The target was a bacterial demethylmenaquinone methyltransferase.

Target sequence: MRSQHERESSEQAEVTKRYDRMARVYDLYDAPMEIMGTKKRRVELLTNAHGSVLEVGVGTGKNLRHYAPEVRVTGIDVSTQMLARARRRAESLRQQSTLMAGDVQDLPFDDDSFDTAVGTCVFCSVADPVQGLRELGRVVKPGGRILLLEHVRPRNPILGRLADLVTVFTRRVFGFRANRRTEENVVSAGLEIVDVVRTGVWRTIIAHPPTTPQ

Starting minibinder sequence: SPLLRAFVAFLAAYQDFRRAFLDPEDEGTGEERYLQRAYRRYQRRRRAGIPPGDSREDREDVAVARLHDLLEEIFFIIFLLFQLALAAERAQ

Predicted complex (target, then binder):
Amino acid sequence: MRSQHERESSEQAEVTKRYDRMARVYDLYDAPMEIMGTKKRRVELLTNAHGSVLEVGVGTGKNLRHYAPEVRVTGIDVSTQMLARARRRAESLRQQSTLMAGDVQDLPFDDDSFDTAVGTCVFCSVADPVQGLRELGRVVKPGGRILLLEHVRPRNPILGRLADLVTVFTRRVFGFRANRRTEENVVSAGLEIVDVVRTGVWRTIIAHPPTTPQ
Amino acid sequence: SPLLRAFVAFLAAYQDFRRAFLDPEDEGTGEERYLQRAYRRYQRRRRAGIPPGDSREDREDVAVARLHDLLEEIFFIIFLLFQLALAAERAQ
Repeated sequence: MRSQHERESSEQAEVTKRYDRMARVYDLYDAPMEIMGTKKRRVELLTNAHGSVLEVGVGTGKNLRHYAPEVRVTGIDVSTQMLARARRRAESLRQQSTLMAGDVQDLPFDDDSFDTAVGTCVFCSVADPVQGLRELGRVVKPGGRILLLEHVRPRNPILGRLADLVTVFTRRVFGFRANRRTEENVVSAGLEIVDVVRTGVWRTIIAHPPTTPQ
Repeated sequence: SPLLRAFVAFLAAYQDFRRAFLDPEDEGTGEERYLQRAYRRYQRRRRAGIPPGDSREDREDVAVARLHDLLEEIFFIIFLLFQLALAAERAQ
């Protein structure tokens, strides 16, 4: 247990360093992902966000403009350089959001603090995604929602094996895995899946926190 | 750089693929609208938990959806390979 947590903490520190480096080349990396169509998926998903919203992995704040005006957003990211960009975007949108450094694996919030939690393209980079998802379940109120947009391991067996190989390199270079099994991780975290849209490698998931521990 | 030009061409091809299957406005050819309709029917049934039947239309809808998912997976892998190659070029 302890040595596993130490390994996961060390992996998370490595991920943070890689994201900090990437913040300076934002347009070369982030813009092509928008062209790959993640924006439409994000905007549709975010229509489900209401009340007090926690966004984990807020990055450069691309989702901020898409929340309804009445939503109150708290955003976290491990990268201070990403947060600097997110703060500039929040200021230009004249939105009052709370943006802070944090790790989804150990959220600095009380149980049942938020109506909605949002994660878009973040759990591919988290060292222990099940632990991060458990934290979302903990901080979201009973009857609240957890909204996820993630890419997962290709279902085609050959392409899945290629993604396993490619992940060796994307982990080192960018800090993310291309072979996550996010639906399984959501269930393993004890969350109740309400809706899943599956398109290729993309999963748009709406889940509820656990109702009662089993 | 030739790598960057290839990546831009790749992104253009991906946008053509997305237009052929997804819901941009009524801009597509007759073939593109057919694919969009088949894909939407399949997604609605899948969301509703309704398994595909044995009709010709149902079989065609499944085939279109499987083609879409395979192509999306291929594009994603190629996209990742481009990103790795571009990262390596920048490190030079």

All structures and changes in binding described here were predicted by computation, and none was measured.

## Step 1: R18M/E73M

In the starting binder, Arg18 on helix 1 sat near the like charge of target Arg41. Binder Glu73 on helix 3 lay against target Pro154, Gly200 and Val201 and hydrogen-bonded to the backbone of Arg155 and Asn156. With R18M/E73M, predicted affinity worsened sharply, and the start remained the running best.

Met18 only grazed target Ile35 and Gly37. Met73 kept the packing and added target Leu159, but lost both hydrogen bonds, probably a costly trade. Contacts at binder Leu70 and Glu72 also shifted, and neither replacement could be blamed alone.

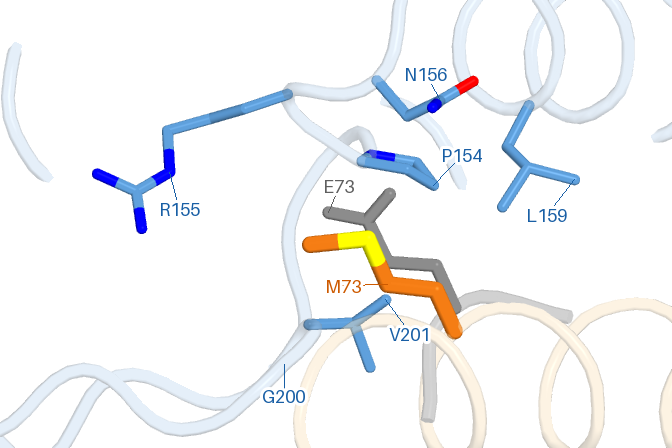
E73M, with the old side chain in gray, the new one in orange, and target Pro154, Arg155, Asn156, Leu159, Gly200 and Val201 in blue. Dashes in these pictures mark polar contacts in a single prediction; the discussion ignores those that don't recur across predictions.

## Step 2: F7L

Binder Phe7 on helix 1 rested on target Pro32. The F7L variant was predicted to bind about as well as the running best and was not kept. Leu7 only brushed the proline, suggesting that close contact here contributed little.

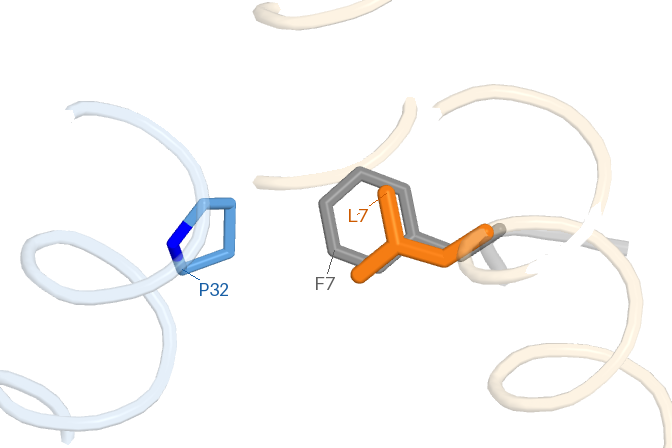
F7L beside target Pro32.

## Step 3: R46D

Binder Arg46 on helix 2 leaned on target Arg198, close to the positive charges of both that residue and Arg155. With R46D, the binder was expected to bind more avidly, and it became the running best.

Asp46 formed a salt bridge with target Arg198, and binder Gln43 gained a hydrogen bond to target Thr199. Turning repulsion into attraction was the likely reason for the gain.

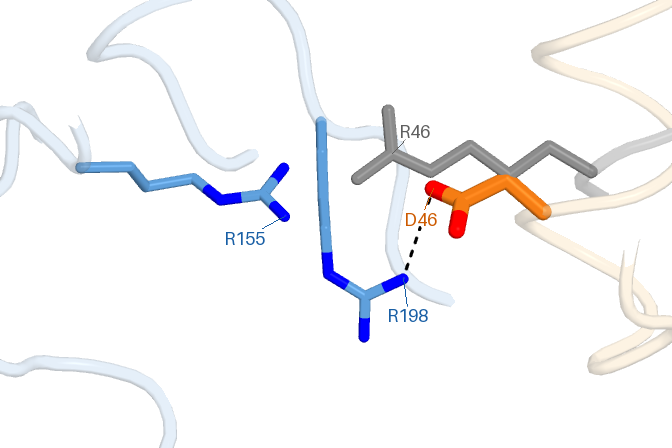
R46D with target Arg155 and Arg198.

## Step 4: E72N

Binder Glu72 on helix 3 made a salt bridge with target Arg41, touched Gly200 and hydrogen-bonded to Trp202. Modelled affinity improved with E72N, which joined R46D in the running best.

Asn72 stayed against target Gly200 and exchanged the other interactions for a hydrogen bond to the backbone of Val201. A neutral amide, able to donate as well as accept hydrogen bonds, may have suited this loop better. Binder Arg18 also no longer sat close to target Arg41, which could have helped.

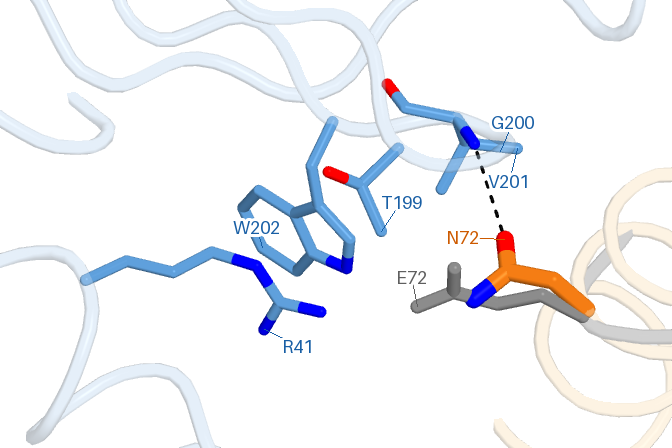
E72N among target Arg41, Thr199, Gly200, Val201 and Trp202.

## Step 5: I74A

Binder Ile74 on helix 3 contacted target Leu159. The I74A variant bound about the same in the prediction and was set aside. Ala74 hardly reached the leucine, so a large side chain seemed unnecessary here.

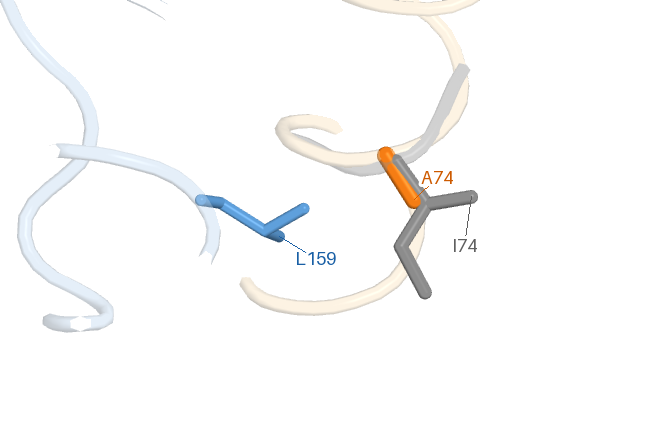
I74A next to target Leu159.

## Step 6: I77L/L80F

On binder helix 3, Ile77 touched target Ala163, while Leu80 met target Val166 and Phe176. With I77L/L80F, the binder was expected to bind much as before, and the running best stood.

Leu77 reached target Leu159 and Leu162 as well as Ala163, and Phe80 lay against target Phe176 and Ala178. This hydrophobic patch may already have been adequately covered, leaving little to gain from different contacts.

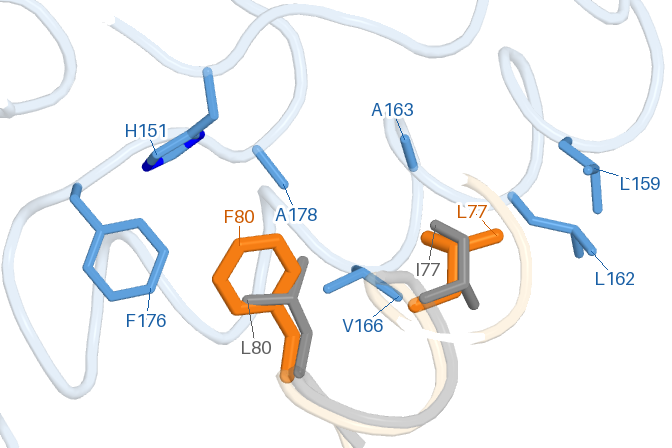
I77L/L80F with target residues including Leu159, Leu162, Ala163, Val166, Phe176 and Ala178.

## Step 7: R18D/D23G

In the running best, binder Arg18 rested against target Gly37, and binder Asp23, in a loop, formed a salt bridge with target Lys40. R18D/D23G improved the computed affinity, and both replacements were carried forward.

Asp18 made only glancing contact with target Lys40, and Gly23 had no stable partner. Elsewhere, binder Phe10 and Phe76 gained contacts with target Met36 and Met33, respectively. Reversing a positive charge near target Lys40 and Arg41 may have outweighed the lost salt bridge, or glycine may have let the loop relax. Neither replacement was tested alone.

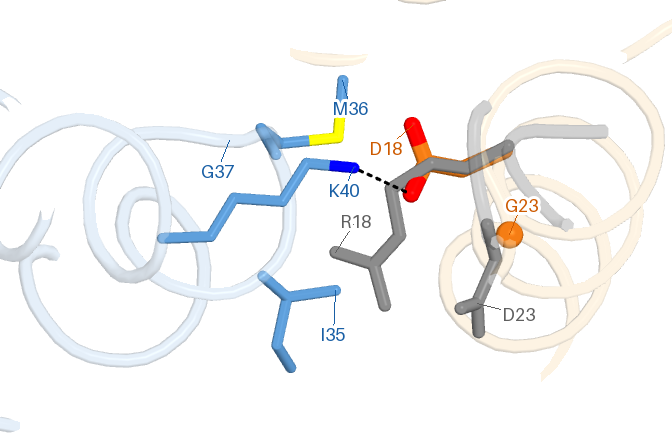
R18D/D23G with target Ile35, Met36, Gly37 and Lys40.

## Step 8: Y14F/L80I

Binder Tyr14 on helix 1 touched target Ile35 and Met36 and hydrogen-bonded to the latter's backbone. Binder Leu80 contacted target Val166 and Phe176. The Y14F/L80I variant was predicted to bind about the same and was not retained.

Phe14 preserved the packing without the hydrogen bond, and Ile80 kept only target Val166. Unless the replacements offset each other, neither lost interaction appeared essential.

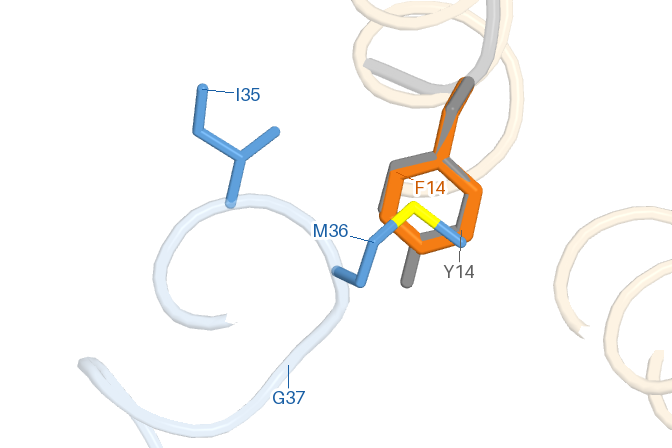
Y14F with target Ile35, Met36 and Gly37.

## Step 9: Q83M

Binder Gln83 on helix 3 sat against target Tyr29 and Phe174, with a hydrogen bond to the Tyr29 backbone. With Q83M, modelled binding stayed much as it was, and the running best did not change.

Met83 kept both aromatic neighbors but lost the hydrogen bond, while binder Asp69 gained a salt bridge with target Arg155. These changes may have balanced out.

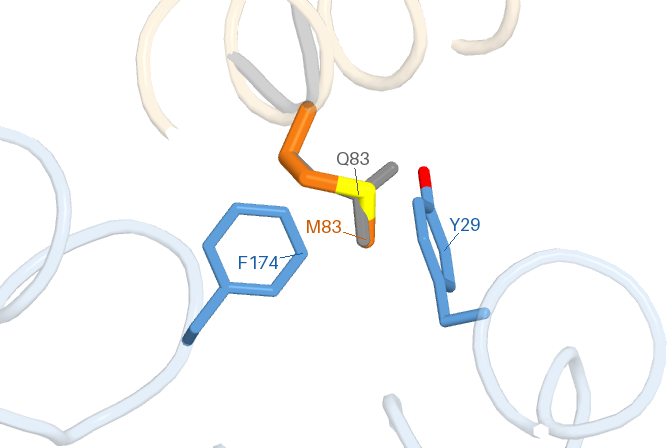
Q83M beside target Tyr29 and Phe174.

## Step 10: L22Q/R47W

Binder Leu22 on helix 1 skimmed target Lys40, Arg41 and Thr199. Binder Arg47 on helix 2 lay along target Asp195 and Val197, forming a salt bridge with the aspartate. Predicted affinity worsened with L22Q/R47W, and the pair was dropped.

Gln22 made a backbone hydrogen bond with target Lys40. Trp47 spread over target Ile193, Val194, Asp195 and Val196, but could not supply the salt bridge. Losing that charge pair was a plausible cause, though L22Q or the lost contact between binder Phe10 and target Met36 could have contributed.

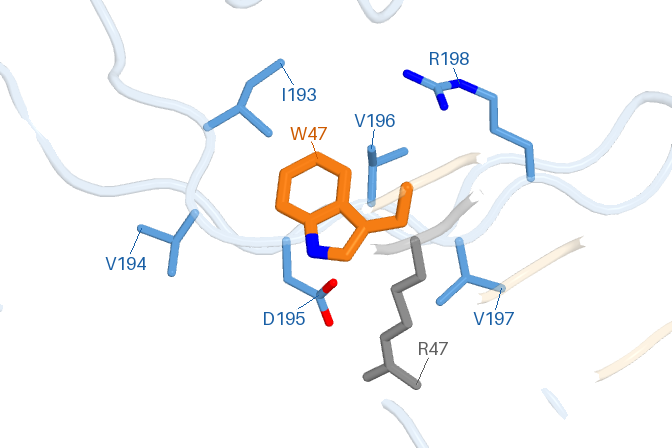
R47W along the target strand from Ile193 to Arg198.

## Step 11: L22F

Binder Leu22 had only faint contact with target Lys40, Arg41 and Thr199. The L22F variant was computed to bind about as well as the running best and was not adopted. Phe22 settled against target Thr199, a contact apparently too minor to matter.

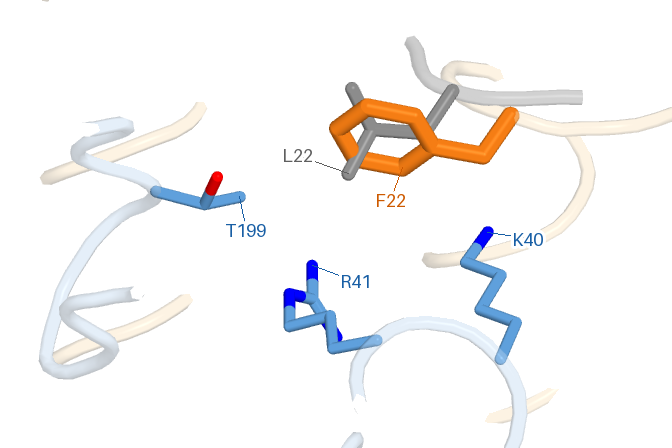
L22F with target Lys40, Arg41 and Thr199.

## Step 12: E73L

Binder Glu73 touched target Pro154 and Val201 and hydrogen-bonded to the backbone of Arg155 and Asn156. With E73L, the binder was expected to bind less avidly, so the running best stood.

Leu73 contacted target Leu159, Leu162 and Val201 but made neither hydrogen bond. Several other contacts shifted, and a new salt bridge from binder Asp46 to target Arg155 did not rescue the variant. Together with step 1, this suggested that hydrophobic packing could not replace the carboxylate's hold on the loop backbone.

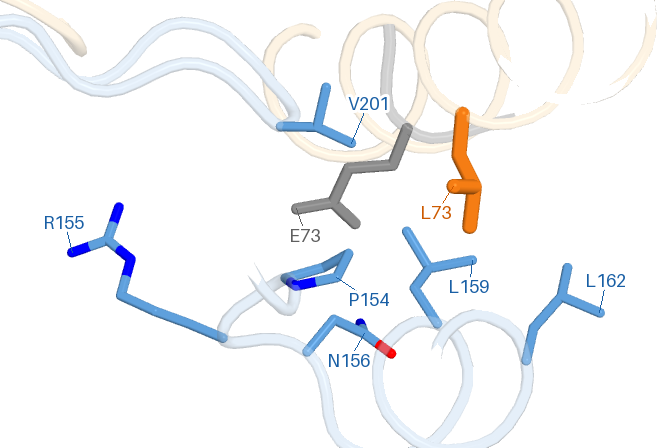
E73L among target Pro154, Arg155, Asn156, Leu159, Leu162 and Val201.

## Step 13: R66E

Binder Arg66 on helix 3 had no lasting contact with the target. Predicted affinity was maintained with R66E, which was not carried forward. Glu66 found no stable partner either, so the position was probably too peripheral for its charge to count.

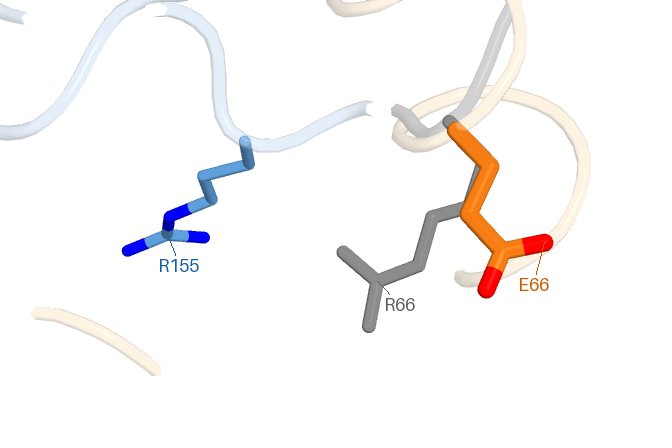
R66E with target Arg155.

## Step 14: L11M

Binder Leu11 on helix 1 nestled against target Pro32, Ile35 and Met36. The L11M variant bound about the same in the model and was set aside. Met11 met the same residues, although binder Phe10 lost its contact with target Met36. Either hydrophobic side chain seemed to fit.

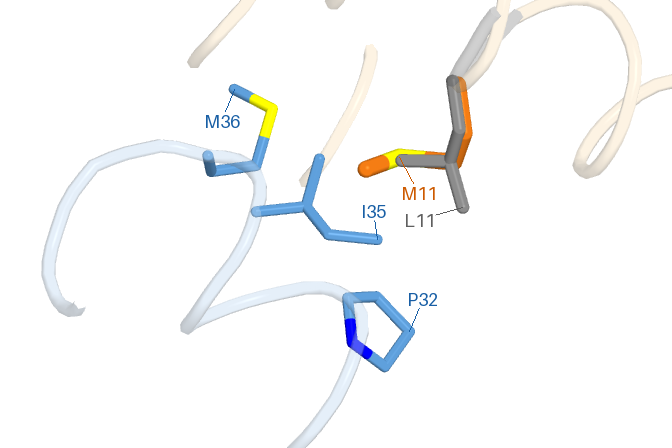
L11M with target Pro32, Ile35 and Met36.

## Step 15: Q43L

Binder Gln43 on helix 2 touched target Val197 and hydrogen-bonded to Thr199 and the backbone of Arg198. With Q43L, the binder was predicted to bind much as before, leaving the running best in place.

Leu43 simply rested on target Thr199. The lost hydrogen bonds may have offered little advantage over bonds to water.

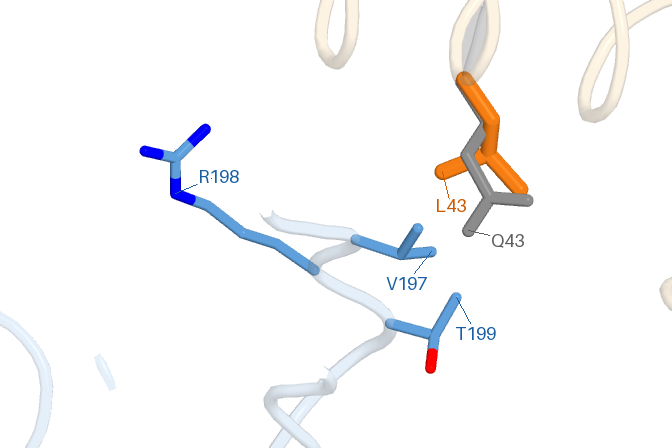
Q43L with target Val197, Arg198 and Thr199.

## Step 16: Q83M/R90L

On binder helix 3, Gln83 contacted target Tyr29 and Phe174 and bonded to the Tyr29 backbone, while binder Arg90 just reached that tyrosine. Computed affinity was maintained with Q83M/R90L, and the pair was not kept.

Met83 lay against target Tyr29, Phe174 and Phe176, and Leu90 grazed target Arg24 and Leu28. As in step 9, nonpolar contact may have merely made up for the lost hydrogen bond.

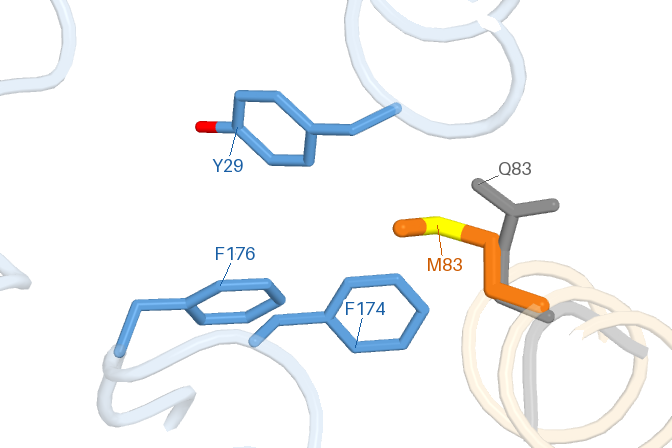
Q83M with target Tyr29, Phe174 and Phe176.

## The final design and what the target favored

The overall best came from step 7 and carried R18D/D23G/R46D/E72N. It was predicted to bind far better than the start, with a confidently modelled interface.

Final sequence: SPLLRAFVAFLAAYQDFDRAFLGPEDEGTGEERYLQRAYRRYQRRDRAGIPPGDSREDREDVAVARLHDLLNEIFFIIFLLFQLALAAERAQ

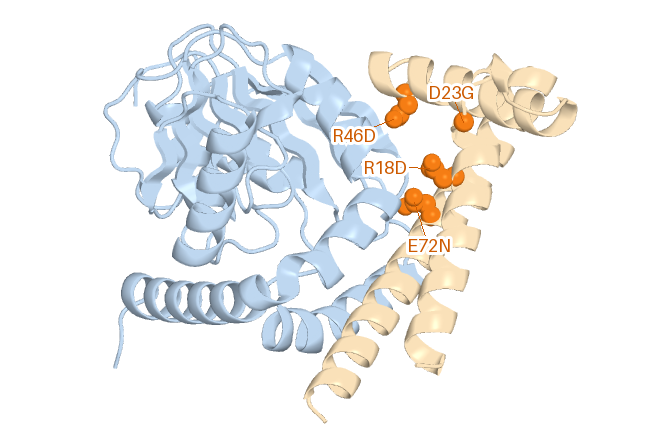
The final complex, with the target in pale blue, the binder in pale orange, and side chains that differ from the start as orange spheres.

The predictions favored charges that complemented the target: aspartate at binder position 46 facing target Arg198, and aspartate at 18 near target Lys40, the latter tested only with glycine at 23. Beside the target's loops they favored side chains that hydrogen-bonded to backbone, namely binder Asn72 with target Val201 and binder Glu73 with target Arg155 and Asn156.

The hydrophobic interface rested on binder Leu11, Tyr14 and Phe79 against the target helix around Met36, and on binder Phe76, Ile77, Leu80 and Leu84 against a surface including target Val201, Ala163, Val166 and Phe174. The nonpolar replacements tried there made little predicted difference, while positions 76, 79 and 84 went untested.

The predictions argued against arginine at binder position 46 and a hydrophobic residue at 73. Less certainly, since the evidence came from a paired replacement, they also argued against trading the salt bridge between binder Arg47 and target Asp195 for aromatic bulk.